The starting design is a 63-residue minibinder directed at a KTSC domain-containing protein from Eubacterium.

Target: MVDICVVKRMLSEKYKIYNDKTKLCITQNIEVEFLENEITIMCWDFEYVYYSFDYRSEKEMFESINSFIETLIDRPVKIKEYYYKNKLYKRTLNQQDDKGVWKKIGSSKRFSIIFKRKNIKMVEKIFKNKKEERYECYIEGKR

Starting design: MSKRRRIRLDLATIREILRERFGPSVNFDEVEVQIQERALPGGDVTIYTFRVKGRRLVLRIRH

The binder's first helix and the following loop gather around target Phe111. Its first strand hydrogen-bonds to the target backbone at Lys109, Glu47 and Val49, while arginines on its other strands pair with target Glu38, Glu47 and Asp54.

All structures and shifts in binding described here come from computation, not experiment. Substitutions are always in the binder, and target residues are identified as such.

## Round 1: positions 41 and 50

Glutamine in place of Pro41 and valine in place of Phe50 leave predicted affinity about level. Position 41 trades target Tyr55 and Glu60 for target Arg56, and the smaller valine no longer reaches target Phe111. Neither original contact appears essential, and the starting design stays.

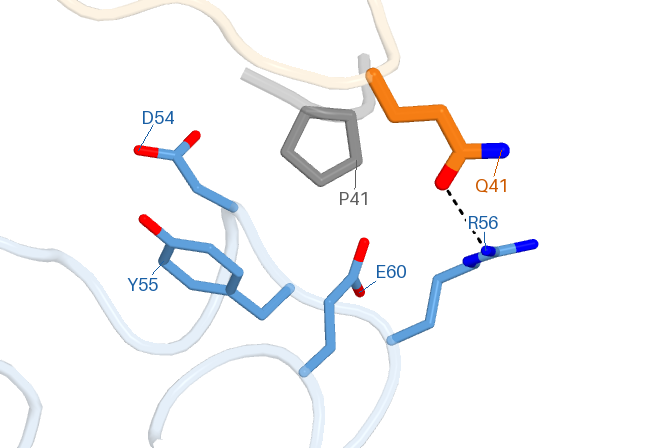
Glutamine in place of Pro41, with the old side chain gray, the new one orange, and target Asp54, Tyr55, Arg56 and Glu60 blue. Here and below, any dashes link polar atoms that lie close in one sampled model; the discussion ignores those that don't recur across predictions.

## Round 2: positions 32 and 57

With tryptophan in place of Glu32 and alanine in place of Leu57, predicted affinity rises sharply. Glutamate touched only target Ser108, whereas the broad indole ring spans target Leu88 to Lys90 and Ser108 to Arg110. Lysine and arginine have long hydrocarbon stems that suit such a ring. Position 57 makes no steady contact, so tryptophan is the likelier cause, though it is not tested alone. Both substitutions carry forward.

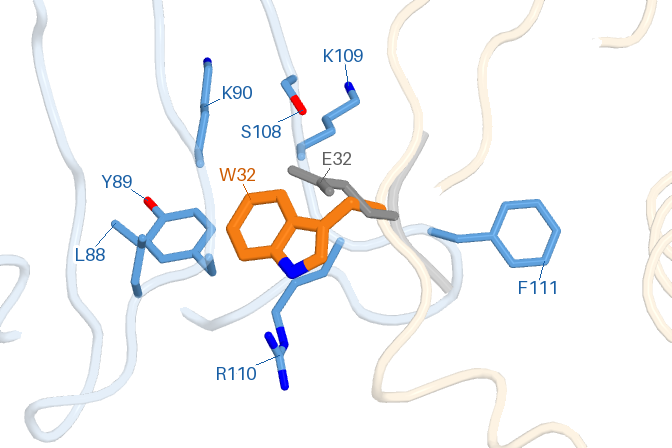
Tryptophan in place of Glu32, beside target Leu88 to Lys90 and Ser108 to Phe111.

## Round 3: positions 32 and 34

Methionine in place of Trp32, with tyrosine in place of Gln34, is predicted to be harmful. Methionine keeps only target Lys109 and Arg110, and tyrosine lacks glutamine's hydrogen bond to the target Glu47 backbone. Either loss could be responsible.

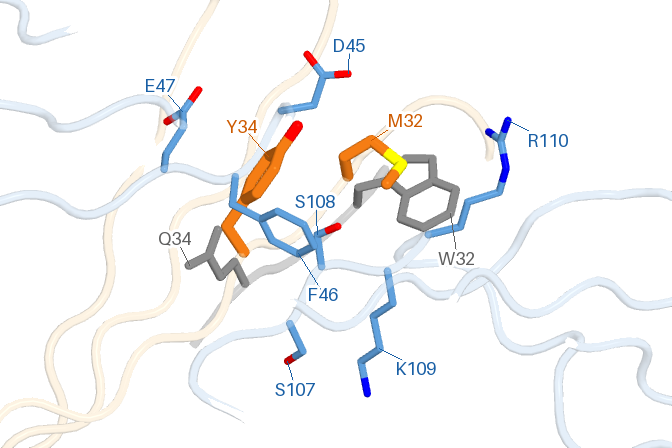
Methionine and tyrosine in place of Trp32 and Gln34, near target Phe46, Glu47 and Ser108 to Arg110.

## Round 4: positions 28, 29, 34 and 38

This round puts tyrosine in place of Phe28, methionine in place of Gln34, and prolines in place of Asp29 and Arg38. Predicted affinity falls steeply. Methionine packs broadly but drops the hydrogen bond to target Glu47, while position 38 loses target Val49 and Tyr50. Proline may also distort the first strand.

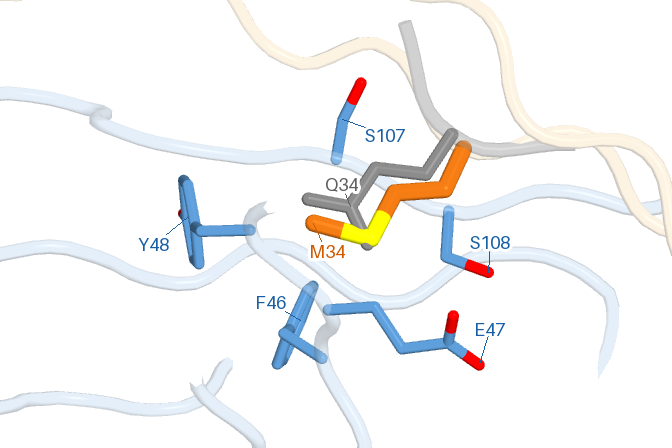
Methionine in place of Gln34, among target Phe46, Glu47, Tyr48 and Ser108.

## Round 5: positions 49 and 58

Serine in place of Thr49 and histidine in place of Val58 are together predicted to be helpful. Valine only grazed target Tyr51, but histidine rests against target Glu47 and Val49, and binder Ile47 now meets that tyrosine. A larger, polar ring plausibly suits this partly acidic surface, while serine makes little contact. Both substitutions are kept.

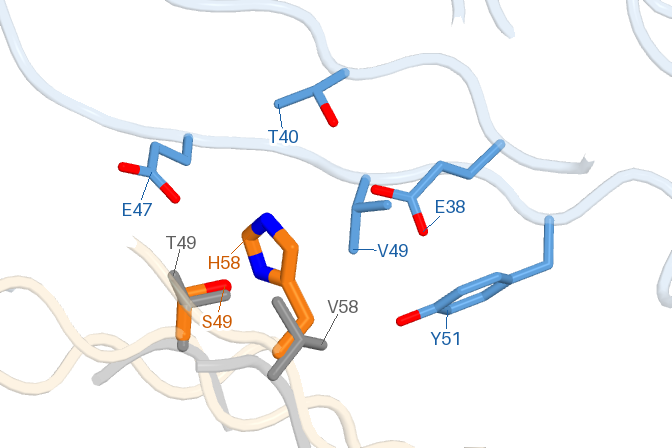
Histidine and serine in place of Val58 and Thr49, facing target Glu38, Glu47, Val49 and Tyr51.

## Round 6: positions 18, 28, 52 and 62

Isoleucine in place of Leu18, leucine in place of Phe28, tyrosine in place of Val52 and glutamine in place of Arg62 raise predicted affinity. The first two still touch target Phe111, and the others remain off the interface. Binder Gln34 and Ser49 gain some packing, but the contacts offer no clear explanation. All four enter the best design so far.

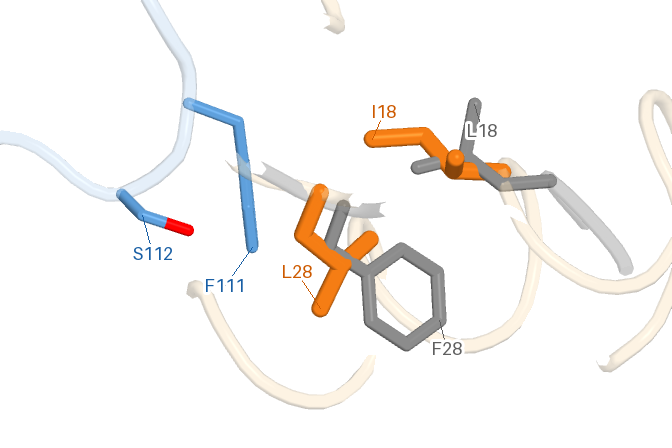
Leucine and isoleucine in place of Phe28 and Leu18, beside target Phe111 and Ser112.

## Round 7: positions 18, 28, 31 and 60

With leucine in place of Ile18, alanine in place of Leu28, glycine in place of Val31 and tyrosine in place of Arg60, predicted affinity falls sharply. Alanine and glycine strip hydrophobic cover from target Phe111. Tyrosine hydrogen-bonds to target Asp54 but cannot reproduce the salt bridge, so both sites may suffer.

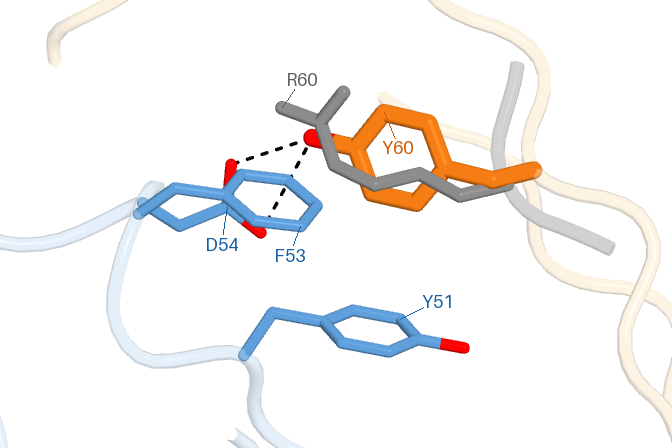
Tyrosine in place of Arg60, near target Tyr51, Phe53 and Asp54.

## Round 8: positions 1 and 4

Leucine in place of Met1 and alanine in place of Arg4 are predicted to be harmless. Neither position holds the target before or after, which fits the level result. They are not carried forward.

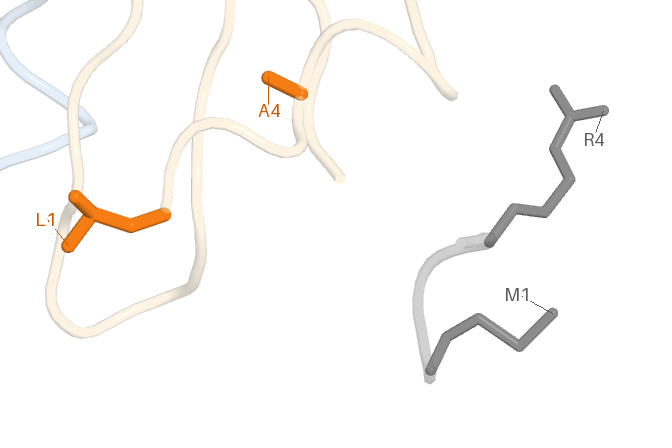
Leucine and alanine in place of Met1 and Arg4, with the old binder laid onto the new pose and no target residue close enough to draw.

## Round 9: positions 11, 31, 40 and 60

Next come serine in place of Leu11, isoleucine in place of Val31, phenylalanine in place of Leu40 and proline in place of Arg60. The fall in predicted affinity is large. Isoleucine preserves valine's contacts, but serine loses a faint touch on target Phe111 and phenylalanine loses target Tyr55. Proline is the leading suspect, since it gives up target Phe53 and Asp54 and fits strands poorly.

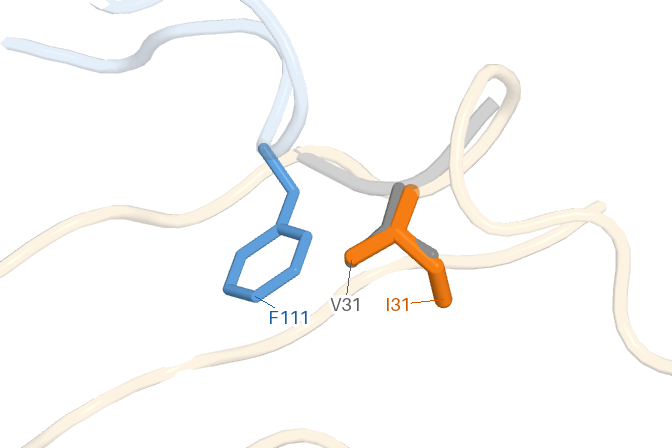
Isoleucine in place of Val31, beside target Phe111.

## Round 10: positions 14 and 29

Alanine in place of Ile14 and threonine in place of Asp29 make little difference to predicted affinity. Alanine still reaches target Phe111, and position 29 keeps its backbone hydrogen bond to target Arg110, which may explain the tolerance. Neither is retained.

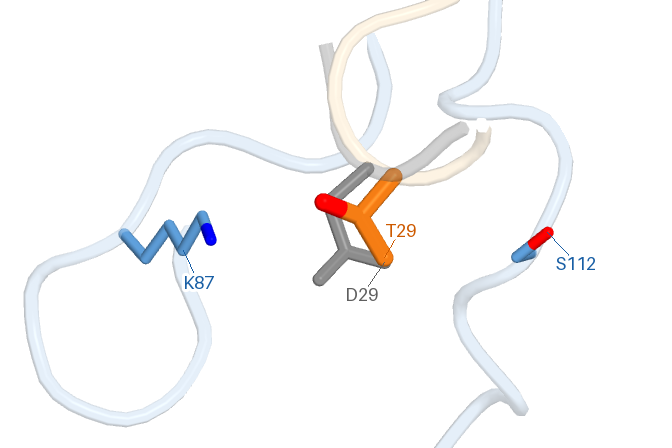
Threonine in place of Asp29, near target Lys87 and Ser112.

## Round 11: positions 33 and 36

Threonine in place of Val33 and leucine in place of Gln36 are predicted to be very harmful. The variant cannot be placed reliably on the target, so its contacts are unknown. Threonine would add polarity where valine met target Phe111, and leucine cannot supply glutamine's hydrogen bond to target Glu47, but both explanations are tentative.

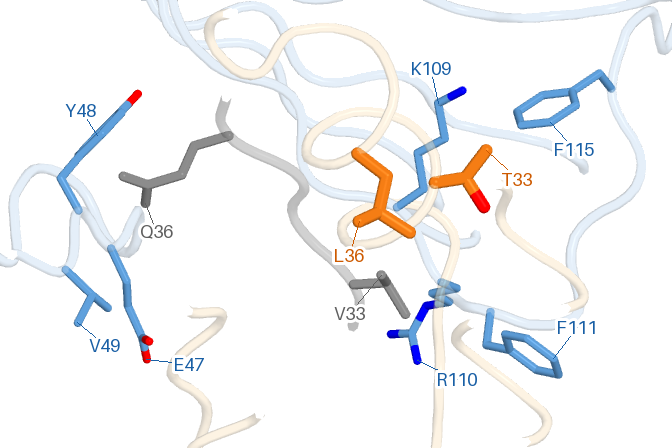
Threonine and leucine in place of Val33 and Gln36, laid onto the earlier pose near target Glu47, Tyr48, Lys109 and Phe111.

## Round 12: positions 32, 35, 40 and 58

With glutamates in place of Trp32 and Ile35, isoleucine in place of Leu40 and valine in place of His58, predicted affinity falls a long way. Glu32 retains only target Ser108 from the tryptophan's patch and lies near the like-charged target Asp45. Valine loses histidine's hydrogen bonds to target Glu38 and Tyr51. A new backbone bond from Glu35 to target Ser107 apparently cannot compensate.

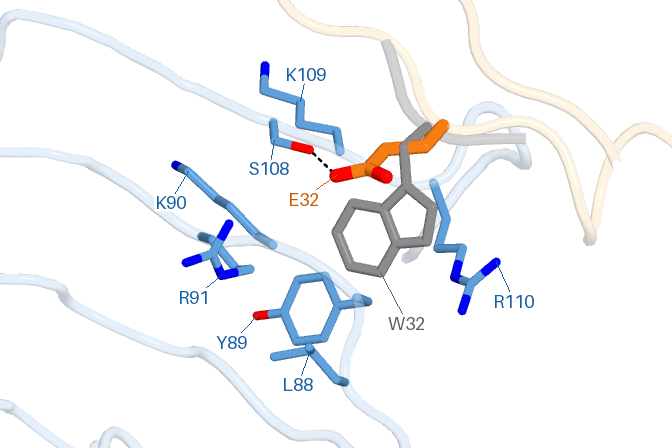
Glutamate in place of Trp32, beside target Leu88 to Arg91 and Ser108 to Arg110.

## Round 13: positions 29, 32, 36 and 60

Histidine in place of Asp29, leucine in place of Trp32, phenylalanine in place of Gln36 and valine in place of Arg60 are jointly predicted to be severely harmful. Leucine reaches only target Arg110, suggesting that hydrophobicity without breadth is insufficient. Position 36 also loses its hydrogen bond to target Glu47, and position 60 its salt bridge to target Asp54.

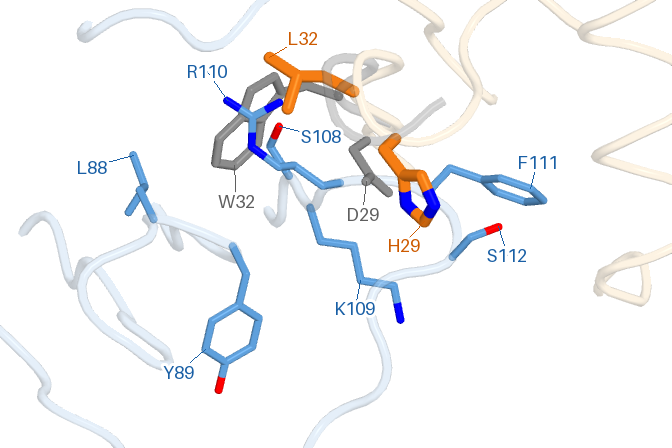
Leucine and histidine in place of Trp32 and Asp29, near target Leu88, Tyr89 and Ser108 to Ser112.

## Round 14: positions 31 and 33

Given isoleucine in place of Val31 and proline in place of Val33, predicted affinity falls steeply. No trustworthy bound arrangement emerges. Val33 paired with the backbone of target Lys109, and proline, lacking an amide hydrogen, could break that pairing. Isoleucine is not cleared, since its earlier appearance also accompanies a large fall.

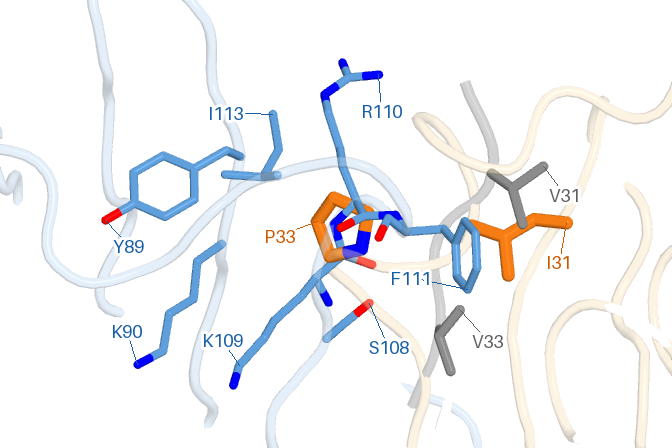
Proline and isoleucine in place of Val33 and Val31, laid onto the earlier pose near target Ser108 to Phe111.

## Round 15: positions 40 and 56

Isoleucine in place of Leu40 and lysine in place of Arg56 are predicted to be harmless. Lysine preserves the salt bridges to target Glu33 and Glu47, suggesting that either positive side chain serves. Isoleucine lets go of target Tyr55, which binder Pro41 picks up. The best design so far is unchanged.

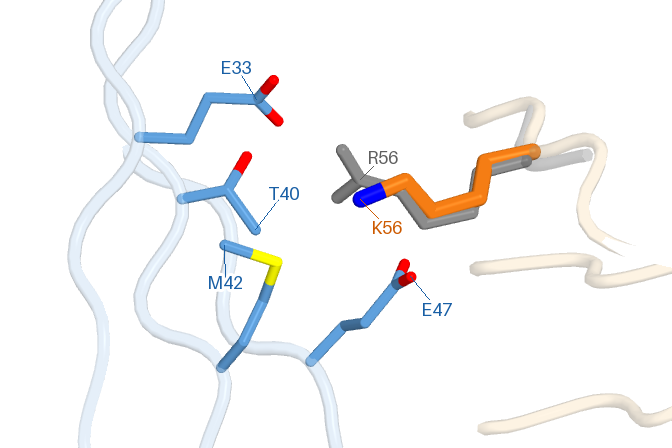
Lysine in place of Arg56, facing target Glu33, Thr40, Met42 and Glu47.

## Round 16: positions 15, 32, 38 and 56

This variant has glutamine in place of Arg15, phenylalanine in place of Trp32, glutamate in place of Arg38 and histidine in place of Arg56. Predicted affinity falls. Glutamine still touches target Phe111, but phenylalanine covers only part of the tryptophan's patch. Glutamate loses target Val49 and Tyr50, and histidine trades salt bridges for a hydrogen bond to target Glu33. The cost may be shared.

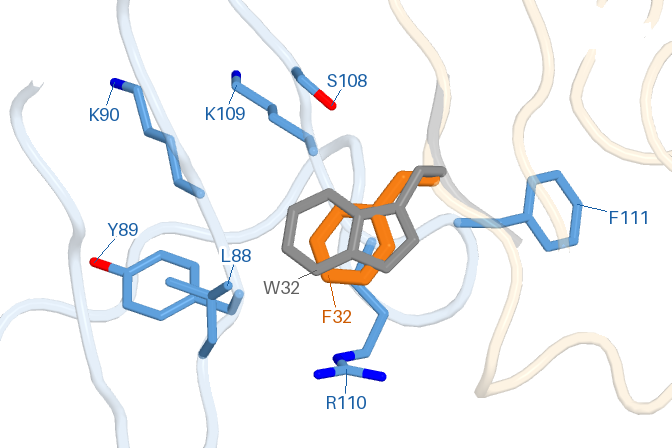
Phenylalanine in place of Trp32, beside target Leu88 to Lys90 and Ser108 to Phe111.

## Round 17: positions 38 and 47

Glutamate in place of Arg38 and leucine in place of Ile47 lower predicted affinity. Leucine keeps the same packing against target Val49 and Tyr51. Suspicion therefore rests on glutamate, which forfeits arginine's hydrogen bond to the target Val49 backbone and its contact with target Tyr50.

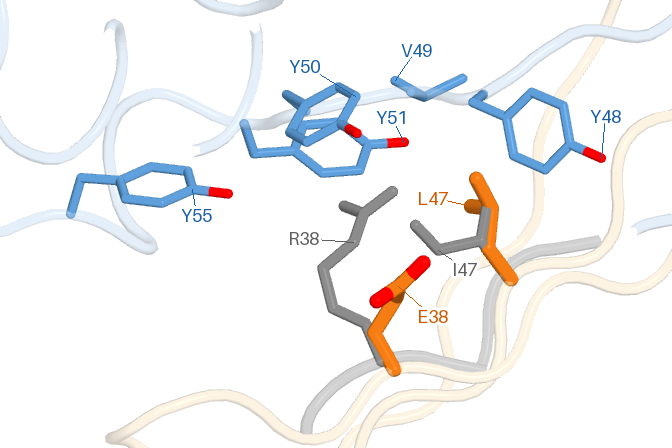
Leucine and glutamate in place of Ile47 and Arg38, along target Tyr48 to Tyr51.

## Round 18: positions 32, 34, 47 and 56

With glutamate in place of Trp32, lysine in place of Gln34, and phenylalanines in place of Ile47 and Arg56, predicted affinity falls sharply. Glutamate only brushes the surface that tryptophan covered, and Phe56 has no charge to offer target Glu33 and Glu47. These losses probably dominate, since Phe47 keeps its packing and Lys34 its hydrogen bond, though not its packing.

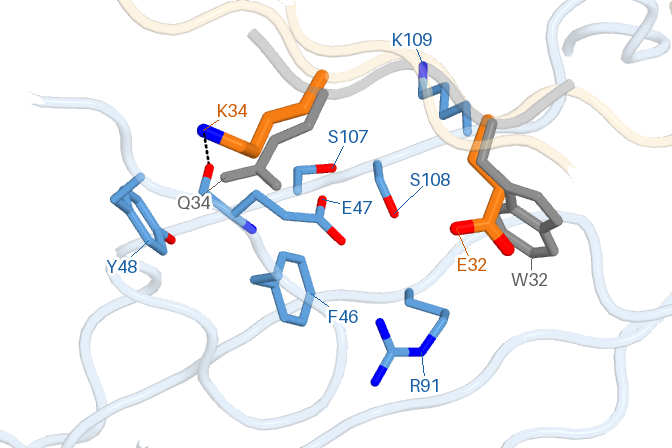
Glutamate and lysine in place of Trp32 and Gln34, near target Phe46 to Tyr48 and Ser107 to Lys109.

## Round 19: positions 34 and 56

Lysine in place of Gln34, paired with alanine in place of Arg56, is predicted to be harmful. Lysine still bonds to the target Glu47 backbone and touches target Phe46 and Ser108. Alanine removes the salt bridges to target Glu33 and Glu47, which seems the likelier cause.

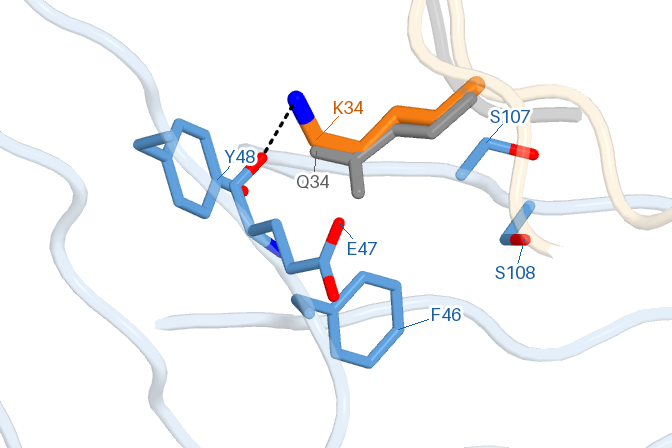
Lysine in place of Gln34, among target Phe46, Glu47, Tyr48 and Ser108.

## The resulting design

The best design overall comes from round 6 and is predicted to bind far better than the start, with a confidently modelled interface. It carries Trp32 and Ala57 from round 2, Ser49 and His58 from round 5, and Ile18, Leu28, Tyr52 and Gln62 from round 6.

Final design: MSKRRRIRLDLATIREIIRERFGPSVNLDEVWVQIQERALPGGDVTIYSFRYKGRRAHLRIQH

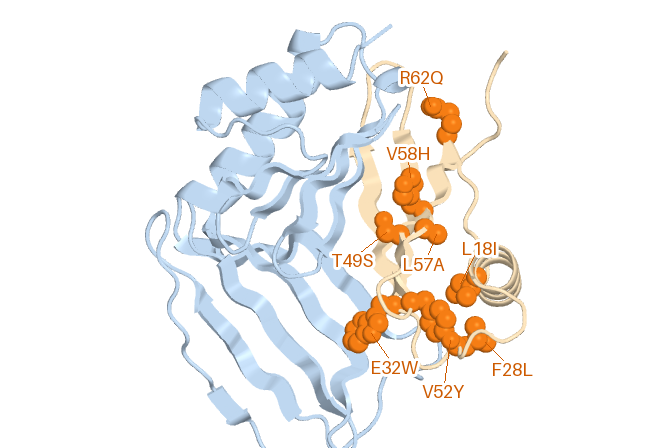
The whole final complex, with the target pale blue, the binder pale orange and side chains that differ from the start as orange spheres.

The predictions favor a broad aromatic side chain at binder position 32, spanning target Leu88 to Arg91 and Ser108 to Arg110. Every variant replacing that tryptophan fares worse, although each carries other substitutions too. They also favor hydrophobic cover for target Phe111 from binder Ile18, Leu28, Val31 and Val33, with the valines pairing backbone to backbone with the target. Smaller side chains appear tolerable at positions 14 and 50.

Along target Glu47 to Tyr50, the favored binder residues are Gln34, Gln36 and Arg38, long side chains that can both pack and donate hydrogen bonds to the backbone. The acidic surface is best matched by arginine or lysine at position 56 for target Glu33 and Glu47, histidine at 58 for target Glu38 and nearby Tyr51, and arginine at 60 for target Asp54.

Because the substitutions come in groups, these individual preferences remain inferences. With that caution, the predictions argue against proline in the contacting strands, glutamate at 32 or 38, hydrophobic replacements at 36, shrinking 28 and 31 together, and removing the positive charge at 56 or 60.